# How a Minibinder Sits on a DUF1722 Protein

The starting design is a 68-residue minibinder whose three helices and loops rest against a largely helical surface of its target, a DUF1722 domain-containing protein from Lactobacillaceae. Every structure here is predicted, and every binding outcome is computed from those structures rather than measured.

Target sequence: MTTWQTTWAINKYWLMARSQHLYNQGRALAKNNAWNADKQQAFSQLLATANTLTPTKQTLTTAYQHVWGYFKKRCTPAERATYLQLLATLTPDNDQLGPFLKQLAHTYQVDYLLNSRLIQEL

Starting binder: SKKKKEVAKRFDELPLIYQVSDFSLIELKKGLDDPKKALEYVEDYRYEQGGQNPKLIKELKEAVKILQ

Predicted structure:
């Protein structure tokens, strides 16, 4: 990783899937233009904290809905129907939606998602 | 207003060309009531996206100029 903005972009959906609060804190660091060692350390601590958390149904749903937003205008009716079916049954222990969204990121060549930690860990 | 509707229409066409989430466009649309606010929302999005896709950022800035 060559820049902290790239590090934020890679981790933001992974953070969102674990905690809206930690996501908001990371977003605040990314929003301010002046990067420094204190912000690097703060962001590293956010990631360490998030790593101790397990996604809930709500935080995982929120993250996946944001990912779906990349396909909403381009998807086929069949892809939309599949998304809605898999979202309806989503729990952290029954997650068929994540793999489907990863497949869509490949189908539509969405590099921003393909490089993201959330998608790569699926 | 007619200008806001035109900018919103342009925003809705961007995912056909660029890797941008519908959620990001919804947030950007909240700024369209005021041309100065619209530009501030585009700059905020630039930071939130990690400075990626400068062509999309340019398109967003050009689109919000319609409000002026």
């Amino acid at each position: 990783m060559t820049t902290w903005q790239t590090t934020w972009a890679i981790n933001k959906y992974w953070l969102m899937a674990r905690s809206q609060h930690l996501y908001n804190q990371g977003r605040a660091l990314a929003k301010n233009n002046a990067w420094n060692a204190d912000k690097q350390q703060a962001f590293s601590q956010l990631l360490a904290t998030a790593n101790t958390l397990t996604p809930t149904k709500q935080t995982l749903t929120t993250a996946y809905q944001h990912v779906w937003g990349y396909f909403k205008k381009r998807c086929t009716p069949a892809e939309r129907a599949t998304y809605l079916q898999l979202l309806a049954t989503l729990t952290p222990d029954n997650d068929q939606l994540g793999p489907f969204l990863k497949q869509l990121a490949h189908t539509y060549q969405v590099d921003y998602l393909l490089n993201s930690r959330l998608i790569q860990e699926l | 207003s007619k200008k806001k509707k035109e900018v919103a229409k342009r925003f809705d066409e961007l995912p056909l060309i660029y890797q941008v989430s519908d959620f990001s466009l919804i947030e950007l649309k909240k700024g369209l009531d005021d041309p100065k606010k619209a530009l501030e929302y585009v700059e905020d999005y630039r930071y939130e996206q990690g400075g990626q896709n400068p062509k999309l950022i340019k398109e967003l800035k050009e689109a919000v100029k319609i409000l002026q």

On the binder's first helix, D12 and P15 meet target K73. In the following loop, Q19 hydrogen-bonds to the target's backbone and S21 rests against target Y70. The second helix sets D22 against target G69 and K72, and F23 against target Q65 and H66. From the third, E48 forms a salt bridge with target K12 and Q49 hydrogen-bonds to target Y112.

Each variant mutates the binder and is compared with the baseline, the best design so far.

## The first and third helices

Q: Assume L16K is introduced in the first helix. Is binding predicted to drop?

A: Yes, it is predicted to drop. Binder L16 has no steady target contact, yet with lysine the complex cannot be modelled confidently. Repulsion from nearby target K73 and R74 is one possible reason.

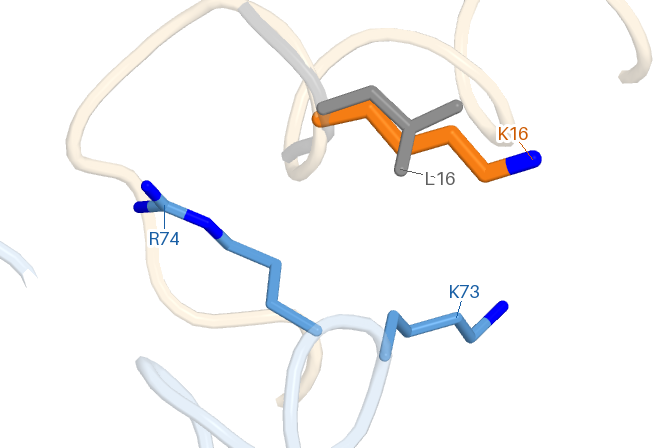
L16K near target K73 and R74, with the old side chain gray, the new one orange and target residues blue. Here and below, any dashes link polar atoms that lie close in one sampled model; only those that persist from model to model count as bonds in the text.

Q: Up, down or flat: how does Q49V, in the third helix, affect predicted binding?

A: Down, sharply. Binder Q49 lies against target Y112 and hydrogen-bonds to it, while the valine variant has no reliable placement. Valine is shorter and cannot make side-chain hydrogen bonds, which probably removes an anchor.

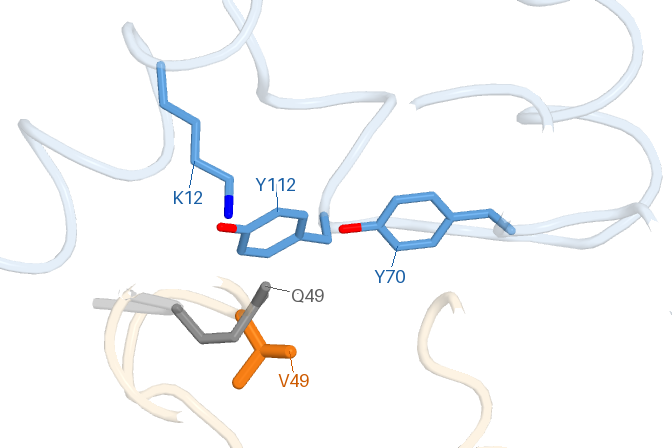
Q49V with target K12, Y70 and Y112.

Q: Does binding get worse or better with I17K+Y47N?

A: Better, the prediction says, and this becomes the baseline. Binder position 17 has no steady contact before or after, and N47 leans on target K31 as the tyrosine does. Elsewhere, binder L16 gains contact with target R74, and binder Q19 trades a hydrogen bond to the backbone of target Q109 for one to Y108. The fit shifts, but neither mutation can be credited alone.

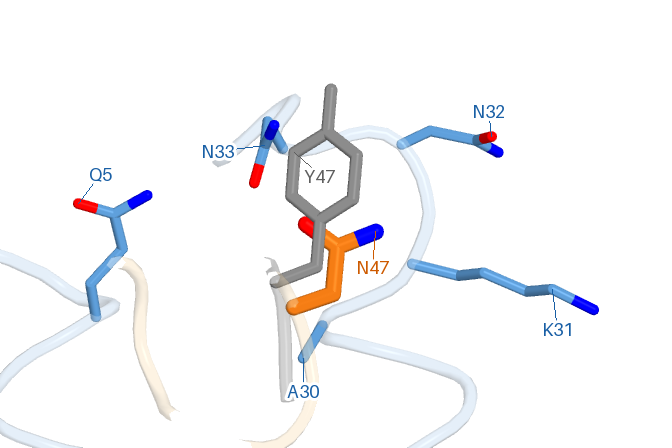
Y47N with target A30, K31, N32 and N33.

Q: If we introduce L16E, should we expect the binder to improve?

A: No, expect a decline. Binder L16 now rests against target R74, whereas glutamate only grazes K73 and R74 despite their opposite charge. Since both charges fare worse here, leucine's nonpolar surface may be what matters, lying along the carbon stems of these basic side chains.

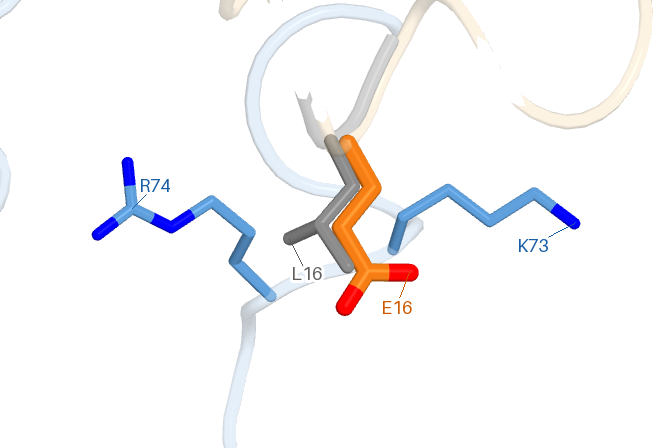
L16E beside target K73 and R74.

## The loop, the second helix and their neighbors

Q: Is Q19M+D44Y predicted to be affinity-enhancing, affinity-reducing or neutral?

A: Strongly affinity-reducing, as modelled. In the baseline, binder Q19 touches target R74 and hydrogen-bonds to the backbone of Y108, while binder D44 just brushes target R27 and K31. The variant has no dependable pose. Methionine cannot replace glutamine's amide, a plausible cost, though D44Y may contribute.

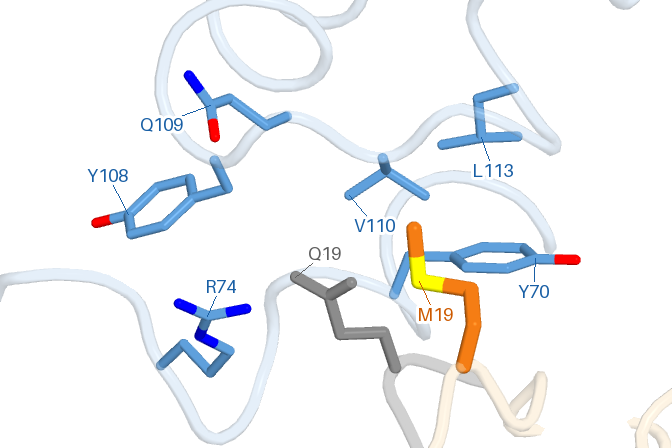
Q19M, laid onto the earlier design's pose, with target R74, Y108, Q109 and V110.

Q: Suppose the second helix receives F23Y+I26K. Is binding predicted to drop?

A: No, it is predicted to rise, and both mutations join I17K+Y47N in the baseline. Binder F23 contacts target H66 in the previous baseline, while tyrosine covers Q65 too. Binder I26 has no steady contact, and its replacement sits near target K72, a seemingly unfavorable pairing of like charges. Meanwhile, binder D12 and D22 gain salt bridges to target K73, and D22 settles against target G69. These gains may outweigh any repulsion, but each mutation's share is unknown.

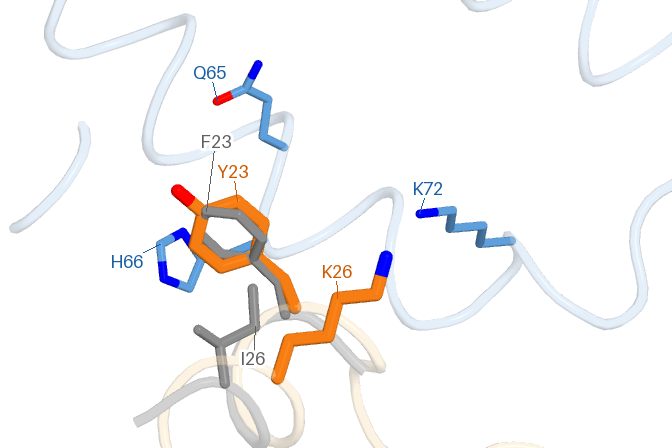
F23Y+I26K with target Q65, H66 and K72.

Q: Up, down or flat: what does Y23G do to predicted binding?

A: Down, by a lot. Removing the binder's ring ends its contact with target Q65 and H66, and binder D12 also lets go of target K73. Glycine offers no side chain to pack and tends to loosen helices, so both effects may be at work.

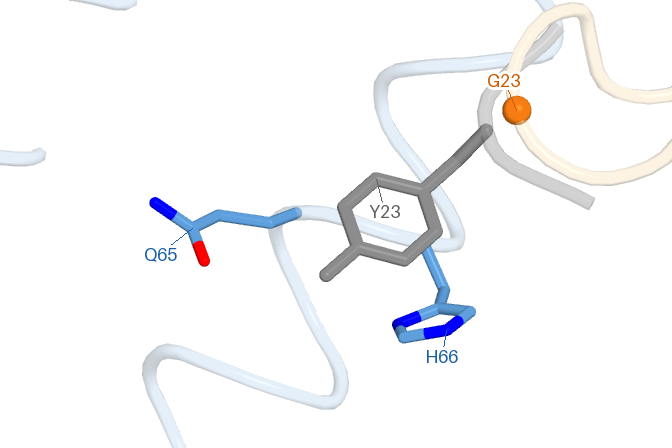
Y23G opposite target Q65 and H66.

Q: Can you tell whether binding gets worse or better with Q19I+S21N, both in the loop?

A: Much worse, by prediction. Isoleucine touches target V110 but gives up glutamine's hydrogen bond to the Y108 backbone. Binder N21 keeps serine's contacts with target H66, G69 and Y70 and adds a hydrogen bond to target Y13. The missing backbone bond is a reasonable suspect, although this pair does not isolate it.

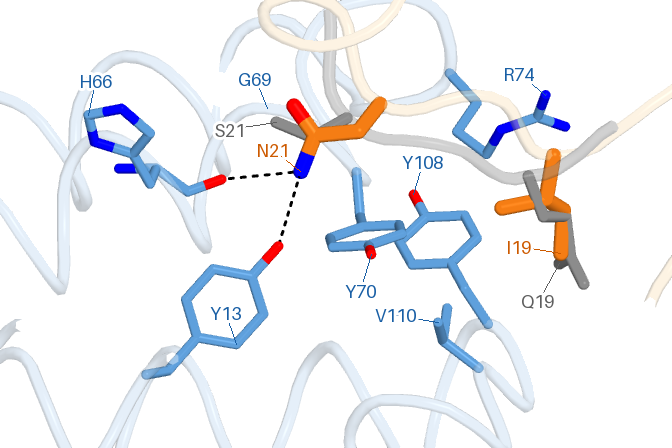
Q19I+S21N with target Y13, H66, Y70, Y108 and V110.

Q: If we introduce Q19Y alone, should we expect an improvement?

A: No, expect a steep decline. Glutamine reaches the backbone of target Y108, whereas the tyrosine variant cannot be placed with confidence. This single mutation shows that binder position 19 matters in its own right, probably because a slim, flexible amide fits where a bulky ring does not.

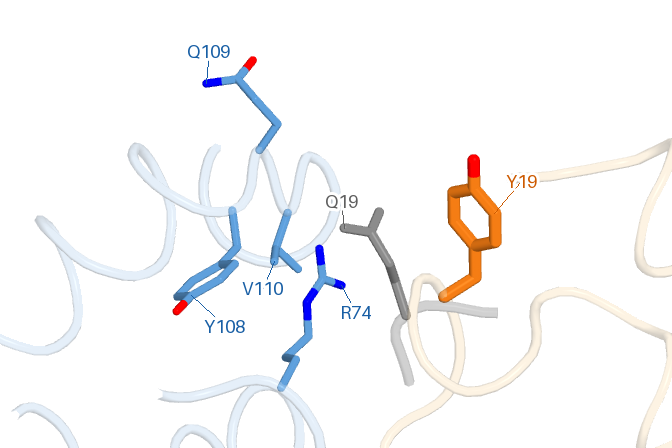
Q19Y with target R74, Y108, Q109 and V110.

Q: How would you classify Q19T+S24N: predicted to enhance affinity, reduce it or leave it alone?

A: Predicted to reduce it greatly. Like isoleucine, binder T19 meets target V110 and misses the Y108 backbone. Threonine is polar but may be too short to span the gap. Binder position 24 merely swaps a faint contact with target H66 for one with Y70, though it could share the blame.

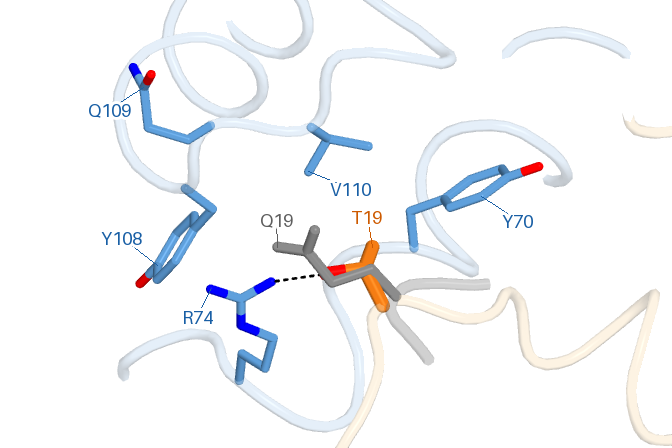
Q19T with target Y70, R74, Y108 and V110.

Q: Assume L16E+Y23E is introduced. Is binding predicted to fall?

A: Yes, a large fall is predicted. In this baseline, binder L16 lies against target K73 and R74, and glutamate holds neither. Binder E23 keeps target H66 but loses Q65. Both mutations replace broad packing surfaces with charged groups, which seems a poor trade at these sites.

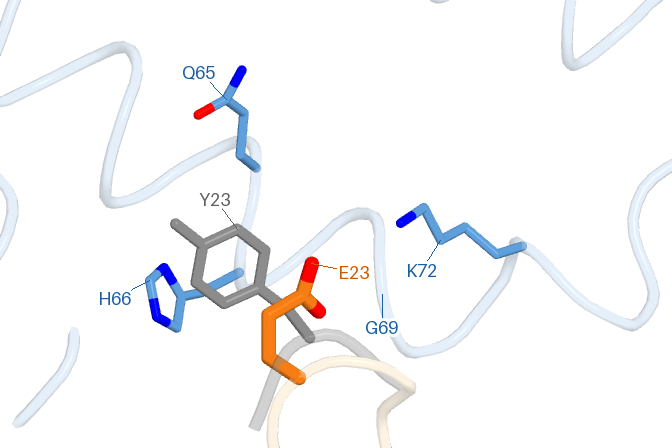
Y23E with target Q65, H66, G69 and K72.

Q: Up, down or flat: where does L16K+S21T take predicted binding?

A: Far down. No trustworthy pose emerges, so only the old contacts offer clues. Lysine again replaces leucine beside the target's positive K73 and R74. Binder S21 nestles against target G69 and Y70 while hydrogen-bonding to the H66 backbone, and threonine's extra methyl group might crowd that spot.

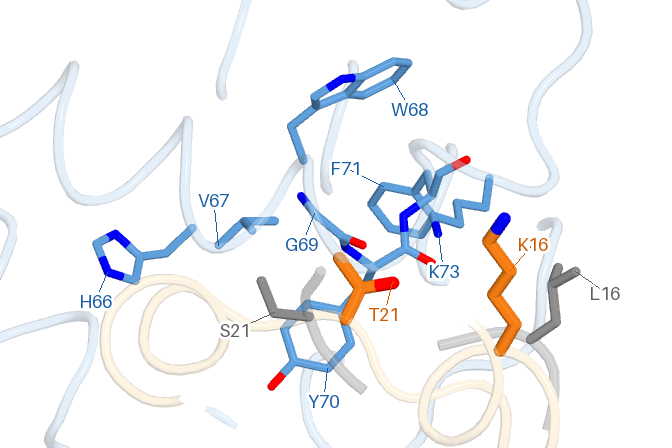
L16K+S21T, laid onto the earlier design's pose, with target H66, G69, Y70 and K73.

Q: Is binding worse or better with S21N+N47T?

A: Worse, according to the prediction. Binder N21 again keeps serine's contacts and adds a hydrogen bond to target Y13, while binder T47 turns a light touch on target A30 and K31 into firmer packing. Those local contacts do not explain the decline. The cost may lie in the first helix, where binder D12 and P15 lose bonds to target K73 and R74.

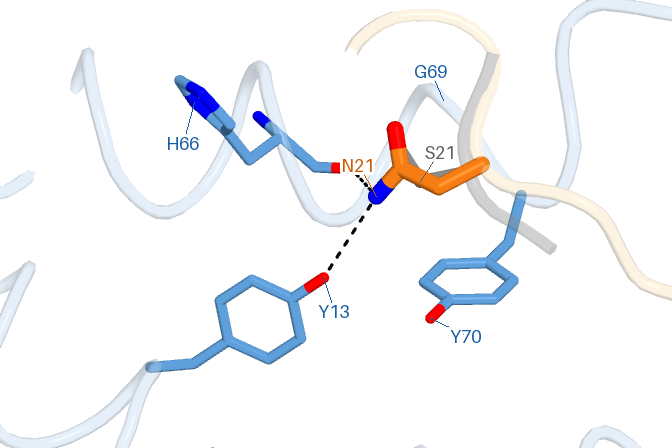
S21N with target Y13, H66, G69 and Y70.

## The flanks around target K73 and K12

Q: If we introduce P15D+Q52Y, should we expect the binder to improve?

A: No, expect no meaningful change, so the baseline stays. Aspartate replaces proline's contacts with target K73 and R74 with salt bridges to both, but binder D12 loses its own bridge to K73, perhaps offsetting the gain. Binder position 52 rests on target Y112 as either glutamine or tyrosine.

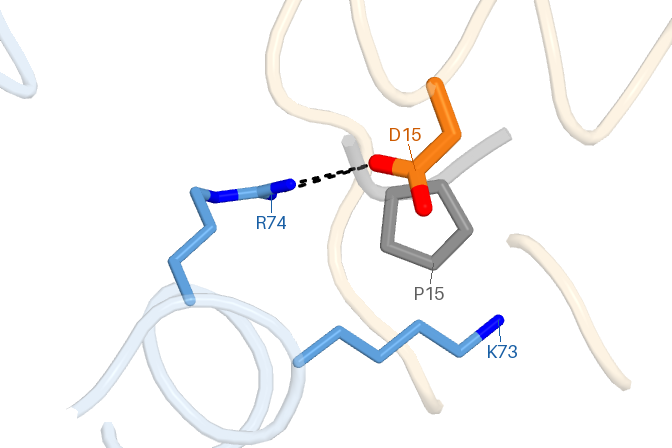
P15D beside target K73 and R74.

Q: Does Y23S+E48W class as enhancing, reducing or neutral for predicted affinity?

A: Reducing, by a wide computed margin. Binder S23 loses the ring's hold on target Q65 and H66. Binder W48 keeps the backbone hydrogen bonds to target W8 and K12 and packs broadly, but gives up glutamate's salt bridge to K12. Either loss could matter, and the Y23G result suggests that removing the ring may be enough.

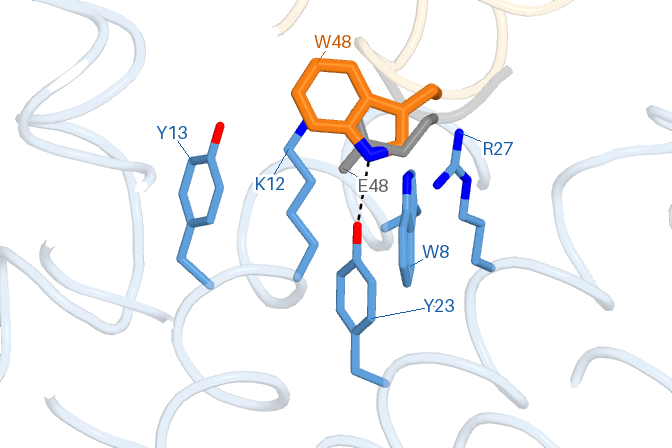
E48W among target W8, K12, Y13, Y23 and R27.

Q: Suppose we make R46S+G50I, in the third helix and the loop after it. Is binding predicted to drop?

A: Yes, it is predicted to drop steeply. Serine loses binder R46's glancing contact with target Q5, while I50 presses against Q5 where glycine only skims the surface. These small changes do not explain so large an effect. Glycine may permit a turn that isoleucine resists, though the mutations are not tried separately.

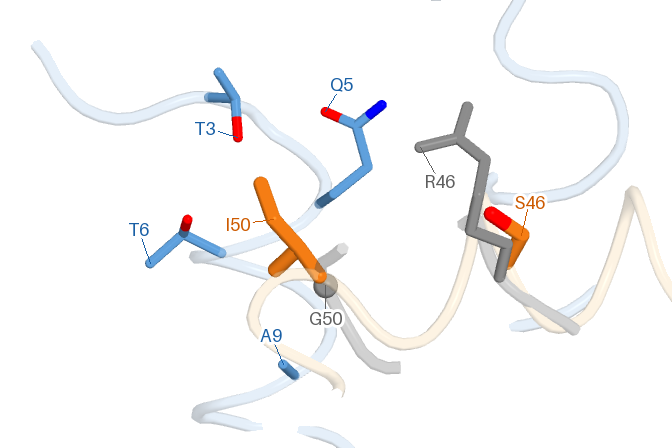
R46S+G50I, with the old binder laid onto the new pose, near target T3, Q5, T6 and A9.

Q: Up, down or flat: how does P15A, in the first helix, affect predicted binding?

A: Up, making this the new baseline. Proline contacts target K73 and R74, whereas alanine only brushes R74, and binder D12 and L16 also lose their hold on K73. In exchange, binder D22 packs against target K72, and binder Q49 gains a hydrogen bond to target K12 and contact with Y112. Alanine suits helices better than proline or aspartate, so it may let the whole binder settle more favorably.

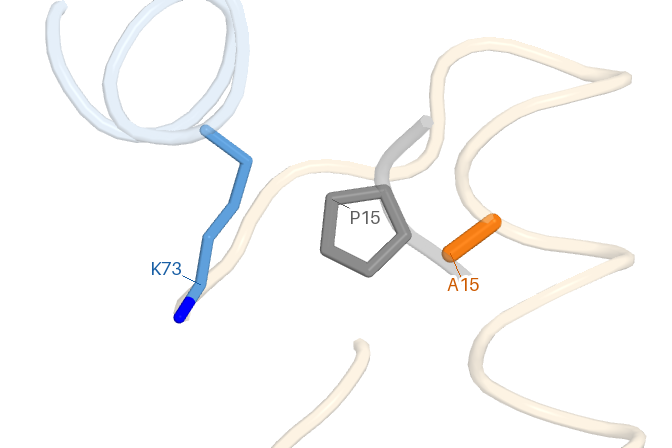
P15A beside target K73.

## The whole interface

The best design overall is P15A+I17K+F23Y+I26K+Y47N, which is predicted to bind far better than the start and has a confidently modelled interface.

Final binder: SKKKKEVAKRFDELALKYQVSDYSLKELKKGLDDPKKALEYVEDYRNEQGGQNPKLIKELKEAVKILQ

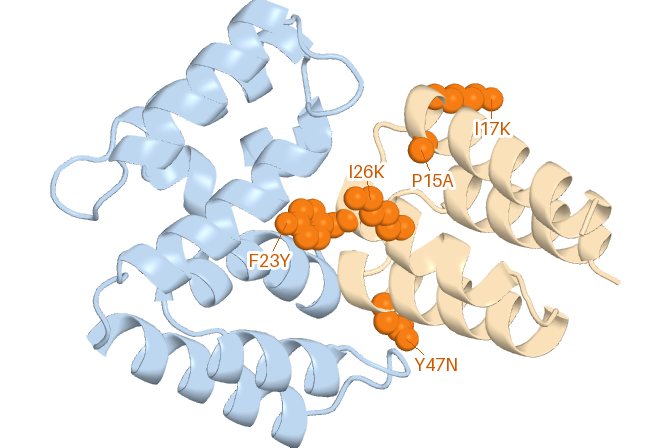
The final complex, with the target pale blue, the binder pale orange and side chains that differ from the start as orange spheres.

What does this target want from a binder? The predictions favor polar anchors with enough reach: glutamine at binder position 19 for the backbone of target Y108, and glutamine at 49 for target K12 and Y112. They also favor an aromatic ring at binder position 23 against target Q65 and H66, and leucine over either charge at 16. Binder D22 and E48 supply salt bridges to target K72 and K12, although neither is tested alone. Alanine is preferred to proline at binder position 15, even at the cost of contacts with target K73.

The predictions argue against replacing either anchoring glutamine, stripping the ring from position 23 or charging position 16. More tentatively, since the evidence comes from paired mutations, they favor keeping binder S21 and G50 small.